# Nanobody substitutions against a bacterial DUF1667 domain-containing protein

Target, a DUF1667 domain-containing protein: MTTPTNITCTCCPLGCDLKIDQSGNEFIVTGNKCPRGKKYAIEEMTAPKRVITSTVKVIGGLYPVIPVKTSQPIPKEKIFTIMRILASVEIVAPIHIGAVIMKDIAGTGADIVATKKILTFLSILSKNTSST

Starting nanobody, numbered sequentially like the target: QVQLQESGGGLVQAGGSLRLSCAASGTSSGFLVAGWYRQAPGKEREFVATIYRNGKTNYADSVKGRFTISRDNAKNTVYLQMNSLKPEDTAVYYCAVVLEDDPEKGYWGQGTQVTVSS

Every structure and outcome here reflects a computed view of the interface, and none is a laboratory measurement.

## N54→L and V98→Y

The binder's N54, in CDR2, grazes target P64, while V98, in CDR3, rests against target L62, F121 and I124. The predicted verdict on this mutant is destabilizing for binding, and it is set aside. No reliable binding arrangement emerges. Tyrosine may be too large for the hydrophobic space that valine fills, though N54→L could also contribute.

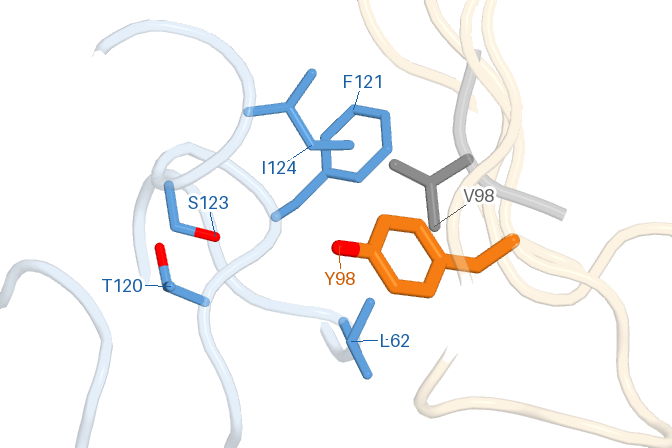
V98→Y near L62, F121 and I124, with the old side chain gray, the new one orange and target residues blue. In every panel, a dashed line is a polar contact in that particular model; the text goes by what most predictions agree on, which may be fewer bonds.

## V33→A and K105→V

Binder V33, in CDR1, leans on target F121, and K105, in CDR3, brushes target I124, N128 and S131. With both substitutions applied, binding is predicted to strengthen, making this the best design so far.

A33 still meets F121, and V105 stays lightly in touch with I124 and N128. Binder Y37 gains target L125, and binder E104 reaches target K117 and L119, while binder Y52 loses its hold on G61, Y63 and P64. Smaller, uncharged side chains may fit more easily here, but their separate effects are unknown.

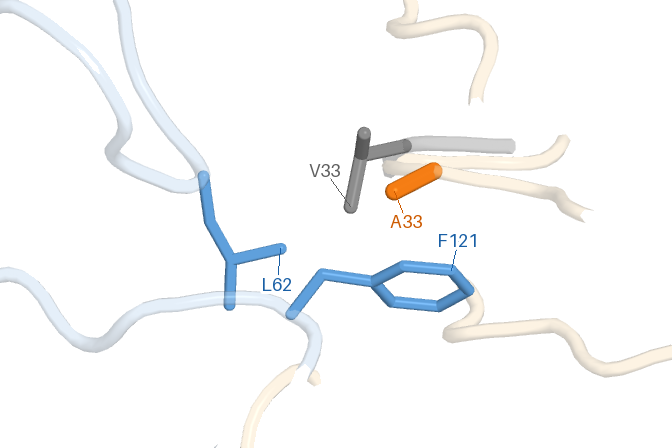
V33→A beside target L62 and F121.

## T50→K

Binder T50, in CDR2, lies against target F121. Set against the best design so far, the lysine mutant is predicted to bind far worse and is dropped. It cannot be placed on the target with confidence. A long, charged side chain is probably costly to bury beside the phenylalanine ring.

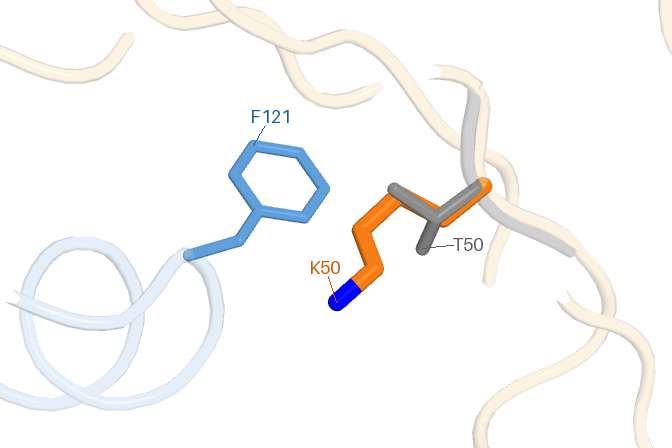
T50→K near target F121, with the mutant laid onto the earlier design's pose.

## D102→E

Binder D102, in CDR3, has no consistent contact with the target. The computed verdict on this substitution is stabilizing for binding, and the mutant becomes the best design so far.

E102 forms a salt bridge with target K127, plausibly because one extra methylene brings the carboxylate within reach. The whole binder also shifts. Its Y37 gains F121 and its F47 meets target I59 and G60, while the L32–L62, A33–F121 and Y37–L125 contacts fade. The benefit may therefore extend beyond the ion pair.

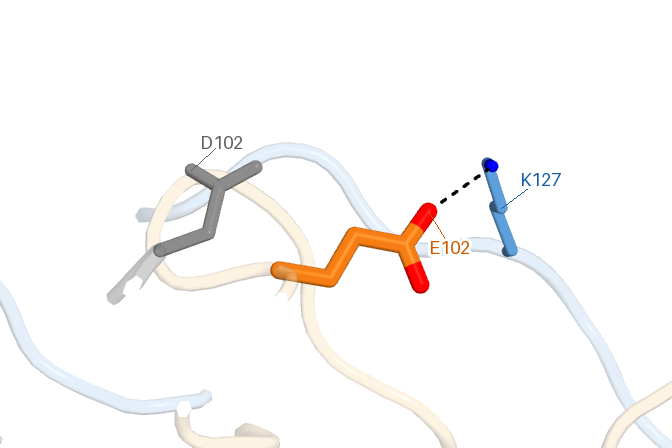
D102→E beside target K127.

## V97→T

Binder V97, in CDR3, only skims target F121. With threonine in its place, predicted binding stays about the same, and valine is retained. T97 makes the same faint contact, and a salt bridge appears elsewhere between binder K64 and target E90. Similar branched shapes and little involvement in the interface probably explain the tolerance.

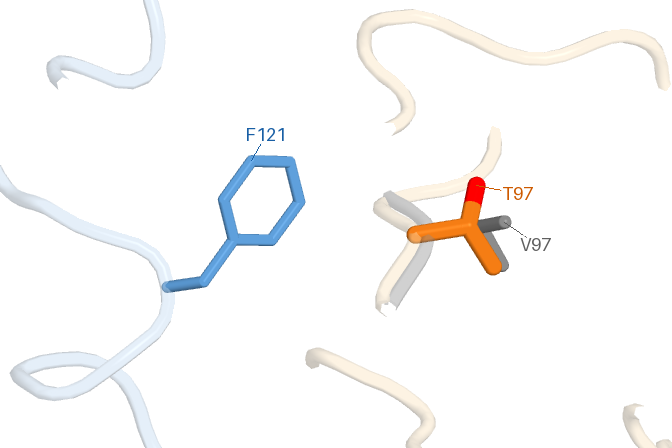
V97→T near target F121.

## Y59→F

Binder Y59, in CDR2, makes marginal contact with target I59. In predicted binding, this mutant is hard to distinguish from the best design so far, which stays in place. F59 is just as peripheral, suggesting that the hydroxyl adds little. The K64–E90 bridge appears again, so it is unlikely to be specific to either substitution.

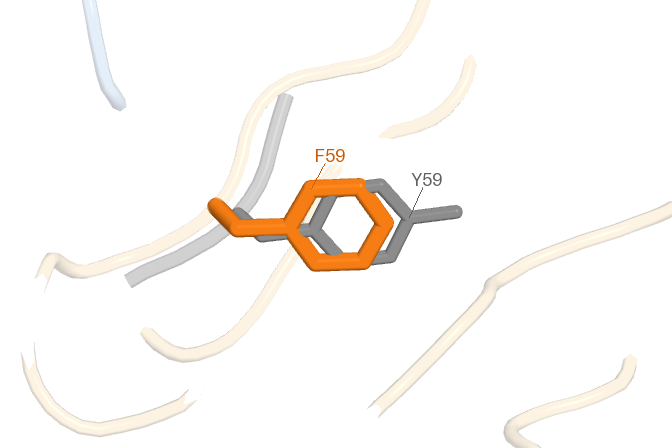
Y59→F, with no target residue close enough to be drawn.

## A96→S and Y107→N

In the binder's CDR3, A96 sits against target F121 and Y107 lies along target K127. The pair is predicted to be strongly destabilizing for binding and is discarded. The prediction settles on no dependable complex. Serine puts a hydroxyl into a hydrophobic contact, and asparagine removes a ring that can cover lysine's aliphatic stem. Either could be responsible.

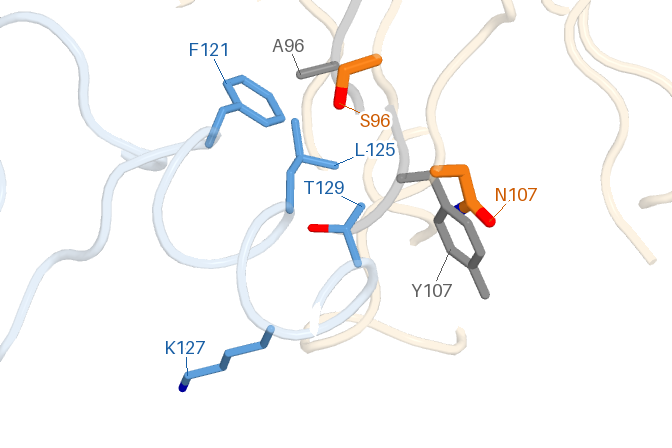
A96→S and Y107→N with target F121, L125, K127 and T129.

## G106→Y

Binder G106, in CDR3, hydrogen bonds through its backbone to the backbone of target strand residues L125 and K127. With tyrosine here, binding is expected to weaken sharply, so glycine stays. The binder's placement becomes uncertain. Backbone pairing draws the chains close together, probably leaving too little room for an aromatic ring.

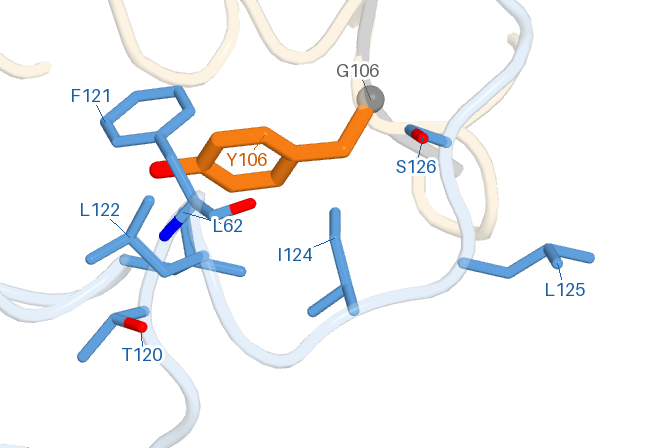
G106→Y laid onto the earlier design's pose, with target residues including F121, I124 and L125.

## Y52→N and E104→R

Binder Y52, in CDR2, covers the target loop from G61 to P64 and hydrogen bonds to the G61 backbone. E104, in CDR3, just reaches target I124 and L125. Compared with the best design so far, the mutant has far inferior predicted binding and is not kept.

No trustworthy arrangement is found. Asparagine cannot match tyrosine's broad surface, and arginine adds positive charge near a lysine-bearing part of the target. Both are plausible causes.

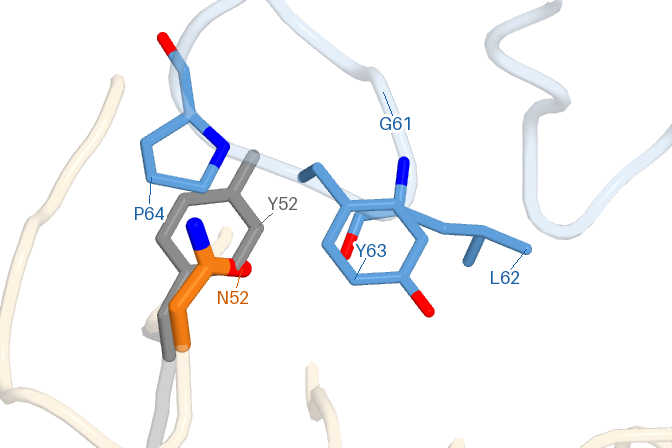
Y52→N laid onto the earlier design's pose, with target G61, L62, Y63 and P64.

## A33→Y

Binder A33 now only grazes target L62 and F121. The modelled verdict on tyrosine is strongly destabilizing for binding, and alanine remains. The complex no longer takes a well-defined form. Both valine and alanine have been accommodated here, so the likely problem is size. A faint contact need not mean room for a ring.

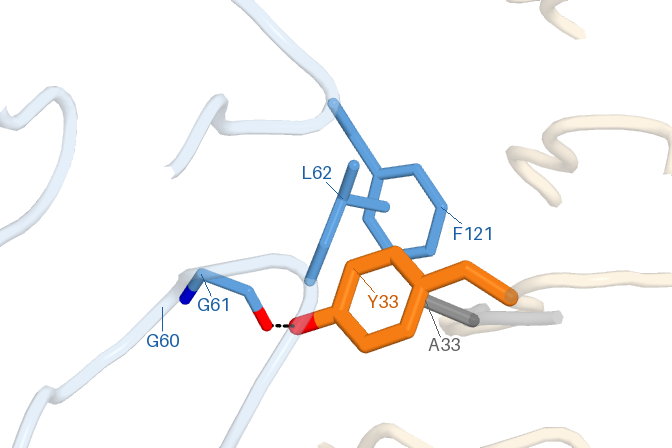
A33→Y with target G60, G61, L62 and F121.

## K56→L and A96→L

Binder K56, in CDR2, rests on target P64, and A96 contacts target F121. When both become leucine, predicted binding weakens greatly, and the mutant is left behind.

Each leucine keeps its predecessor's partner. Binder N58 loses its hydrogen bond to the target G60 backbone and Y52 loosens from G61, although the A33–F121, K64–E90 and W108–S126 contacts are gained. Extra bulk at position 96 may displace CDR2, but K56→L lies in that loop and could also matter.

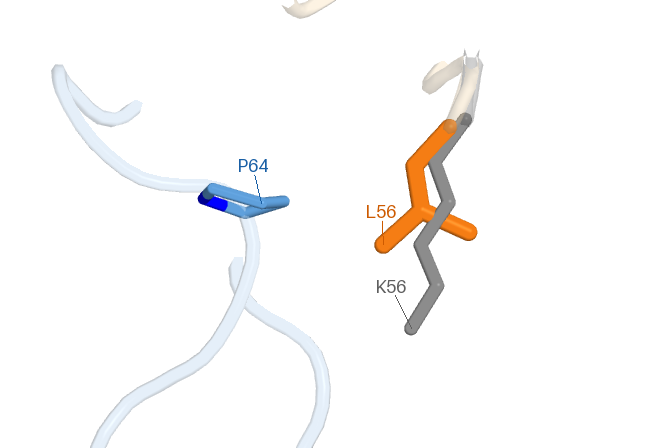
K56→L beside target P64.

## A96→Y

This mutant changes only binder A96, the small side chain against target F121. Measured against the best design so far, its computed binding is far poorer, and alanine is kept.

Y96 contacts F121 and I124 and hydrogen bonds to the F121 backbone. The same three outlying contacts appear as in the leucine mutant, while binder L32 loses target Y63 and Y52 loosens from G61. The contacts alone do not explain so large a drop. Taken with the serine and leucine mutants, it suggests that this site prefers a residue both small and nonpolar.

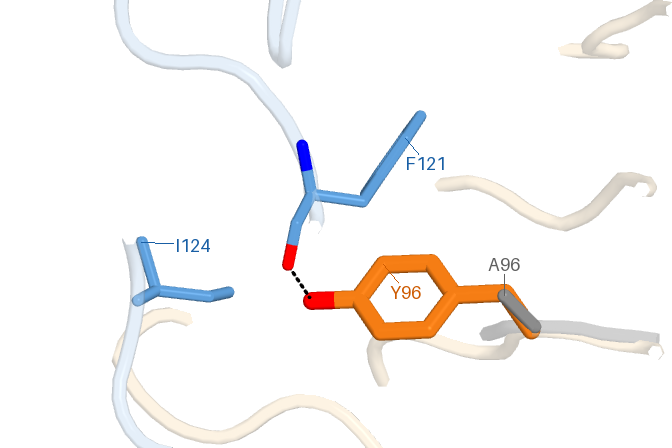
A96→Y beside target F121 and I124.

## T50→N and Y107→F

In the current pose, binder T50 lightly touches target G60, G61 and F121, and Y107 lies against target K127. The predicted verdict is strongly destabilizing for binding, so neither substitution is carried forward.

N50 presses on F121, while F107 has no steady partner. The binder shifts, regaining the three contacts lost with D102→E but giving up F47's contacts with I59 and G60 and Y52's hydrogen bond to G61. A polar amide may suit F121 poorly, or the tyrosine hydroxyl may help hold the pose.

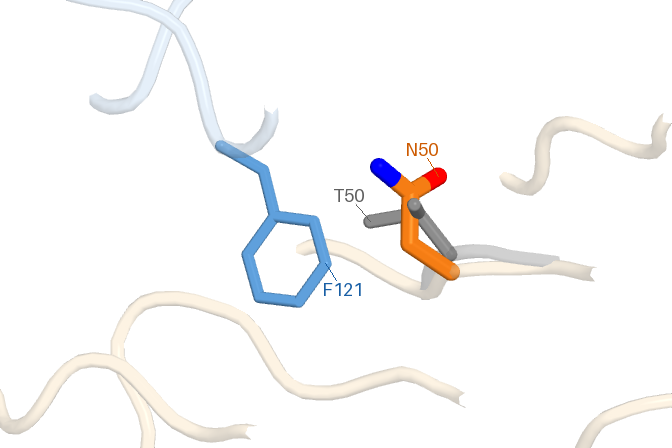
T50→N near target F121, with the old binder laid onto the new pose.

## E102→D and V105→Y

Binder E102 forms the salt bridge with target K127, and V105 nestles against that same lysine. With these substitutions, binding is expected to weaken greatly, and the best design so far stands.

D102 makes no lasting contact, and Y105 merely brushes target I124. The pose shifts, with the same gains and losses as in the preceding mutant. Aspartate again seems too short to reach K127, although tyrosine's bulk may add to the damage.

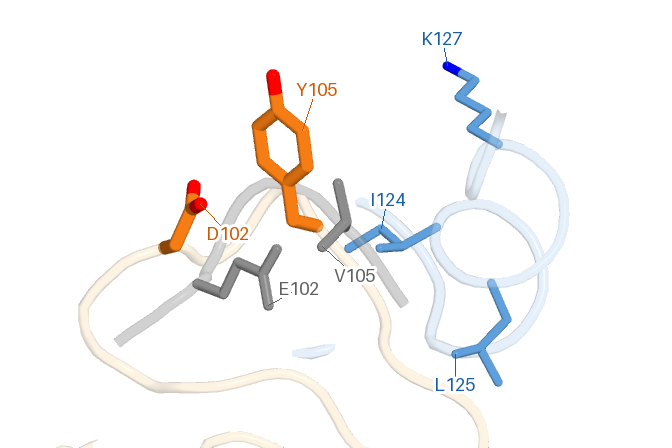
E102→D and V105→Y with target I124, L125 and K127.

## T50→I and G106→A

Binder T50 sits loosely by target G60, G61 and F121, while G106 pairs with the backbone of target L125 and K127. Against the best design so far, this mutant's predicted binding is superior, and both substitutions are adopted.

I50 makes firm contact with F121. A106 preserves the backbone pairing and adds contact with target I124. Binder W108 gains a hydrogen bond to target S126 and backbone pairing with K127. Isoleucine offers a nonpolar surface where lysine and asparagine bring polar groups, and a methyl apparently fits where tyrosine does not. Neither substitution is tested alone, so the credit belongs to the pair.

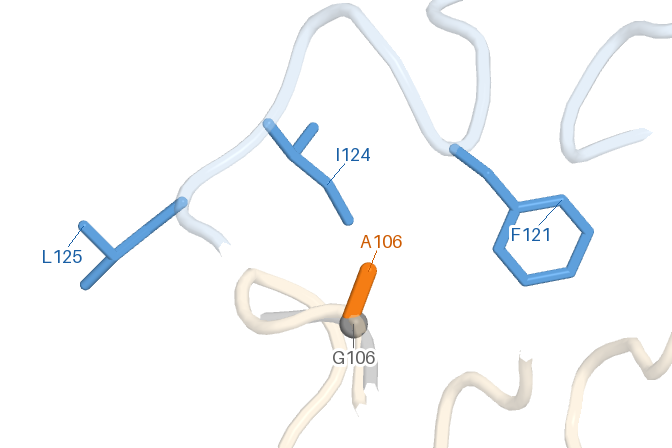
G106→A with target F121, I124 and L125.

## G35→R and N58→W

Binder G35, in CDR1, makes slight contact with target F121. N58, in CDR2, hydrogen bonds to the backbone of target V58 and G60 and rests against I59. The computed verdict is strongly destabilizing for binding, and the mutant is dropped.

No convincing bound arrangement remains. Arginine probably crowds F121 with a charged group, while tryptophan cannot reproduce asparagine's amide hydrogen bonds. Either might suffice.

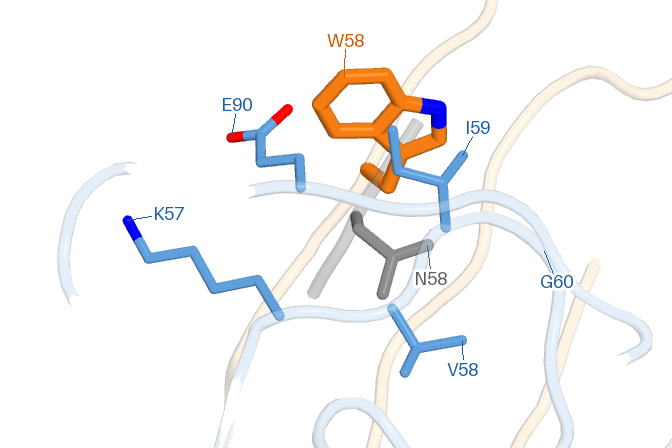
N58→W with target K57, V58, I59, G60 and E90.

## The resulting design

The best design overall carries V33→A, T50→I, D102→E, K105→V and G106→A. It is predicted to bind far better than the starting nanobody, with moderate confidence in the modelled interface.

Final sequence: QVQLQESGGGLVQAGGSLRLSCAASGTSSGFLAAGWYRQAPGKEREFVAIIYRNGKTNYADSVKGRFTISRDNAKNTVYLQMNSLKPEDTAVYYCAVVLEDEPEVAYWGQGTQVTVSS

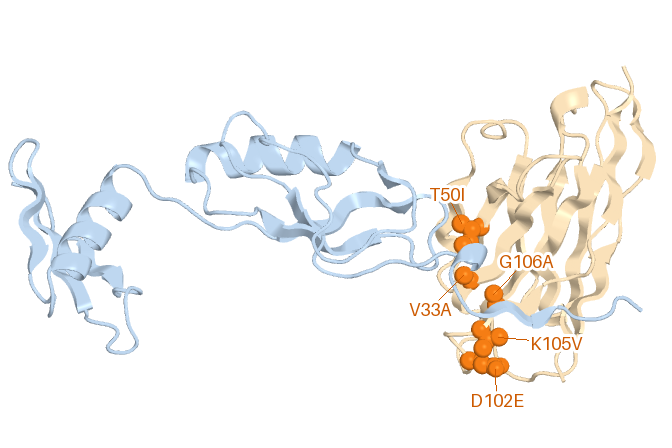
The whole final complex, with the target pale blue, the binder pale orange and side chains that differ from the start as orange spheres.

## What the predictions favor

The predictions favor a snug, largely nonpolar enclosure around the target's helical F121, formed by binder Y37, I50, A96, V98 and W108. Position 50 appears to suit a branched hydrophobic residue, while 33 and 96 do best as alanine.

Along target L125 to T129, they favor backbone pairing through binder positions 106 and 108, with a very small side chain at 106. Target K127 is best met by a glutamate at 102, with V105 and Y107 alongside.

At target V58 to P64, the favored design keeps binder F47 for hydrophobic contact, Y52 to cover the loop and N58 to hydrogen bond to the backbone. Binder positions 59 and 97 tolerate the conservative substitutions tried. The changes to avoid are charge or added polarity beside F121, aromatic bulk at binder positions 33, 96 and 106, and a shorter acidic side chain at 102.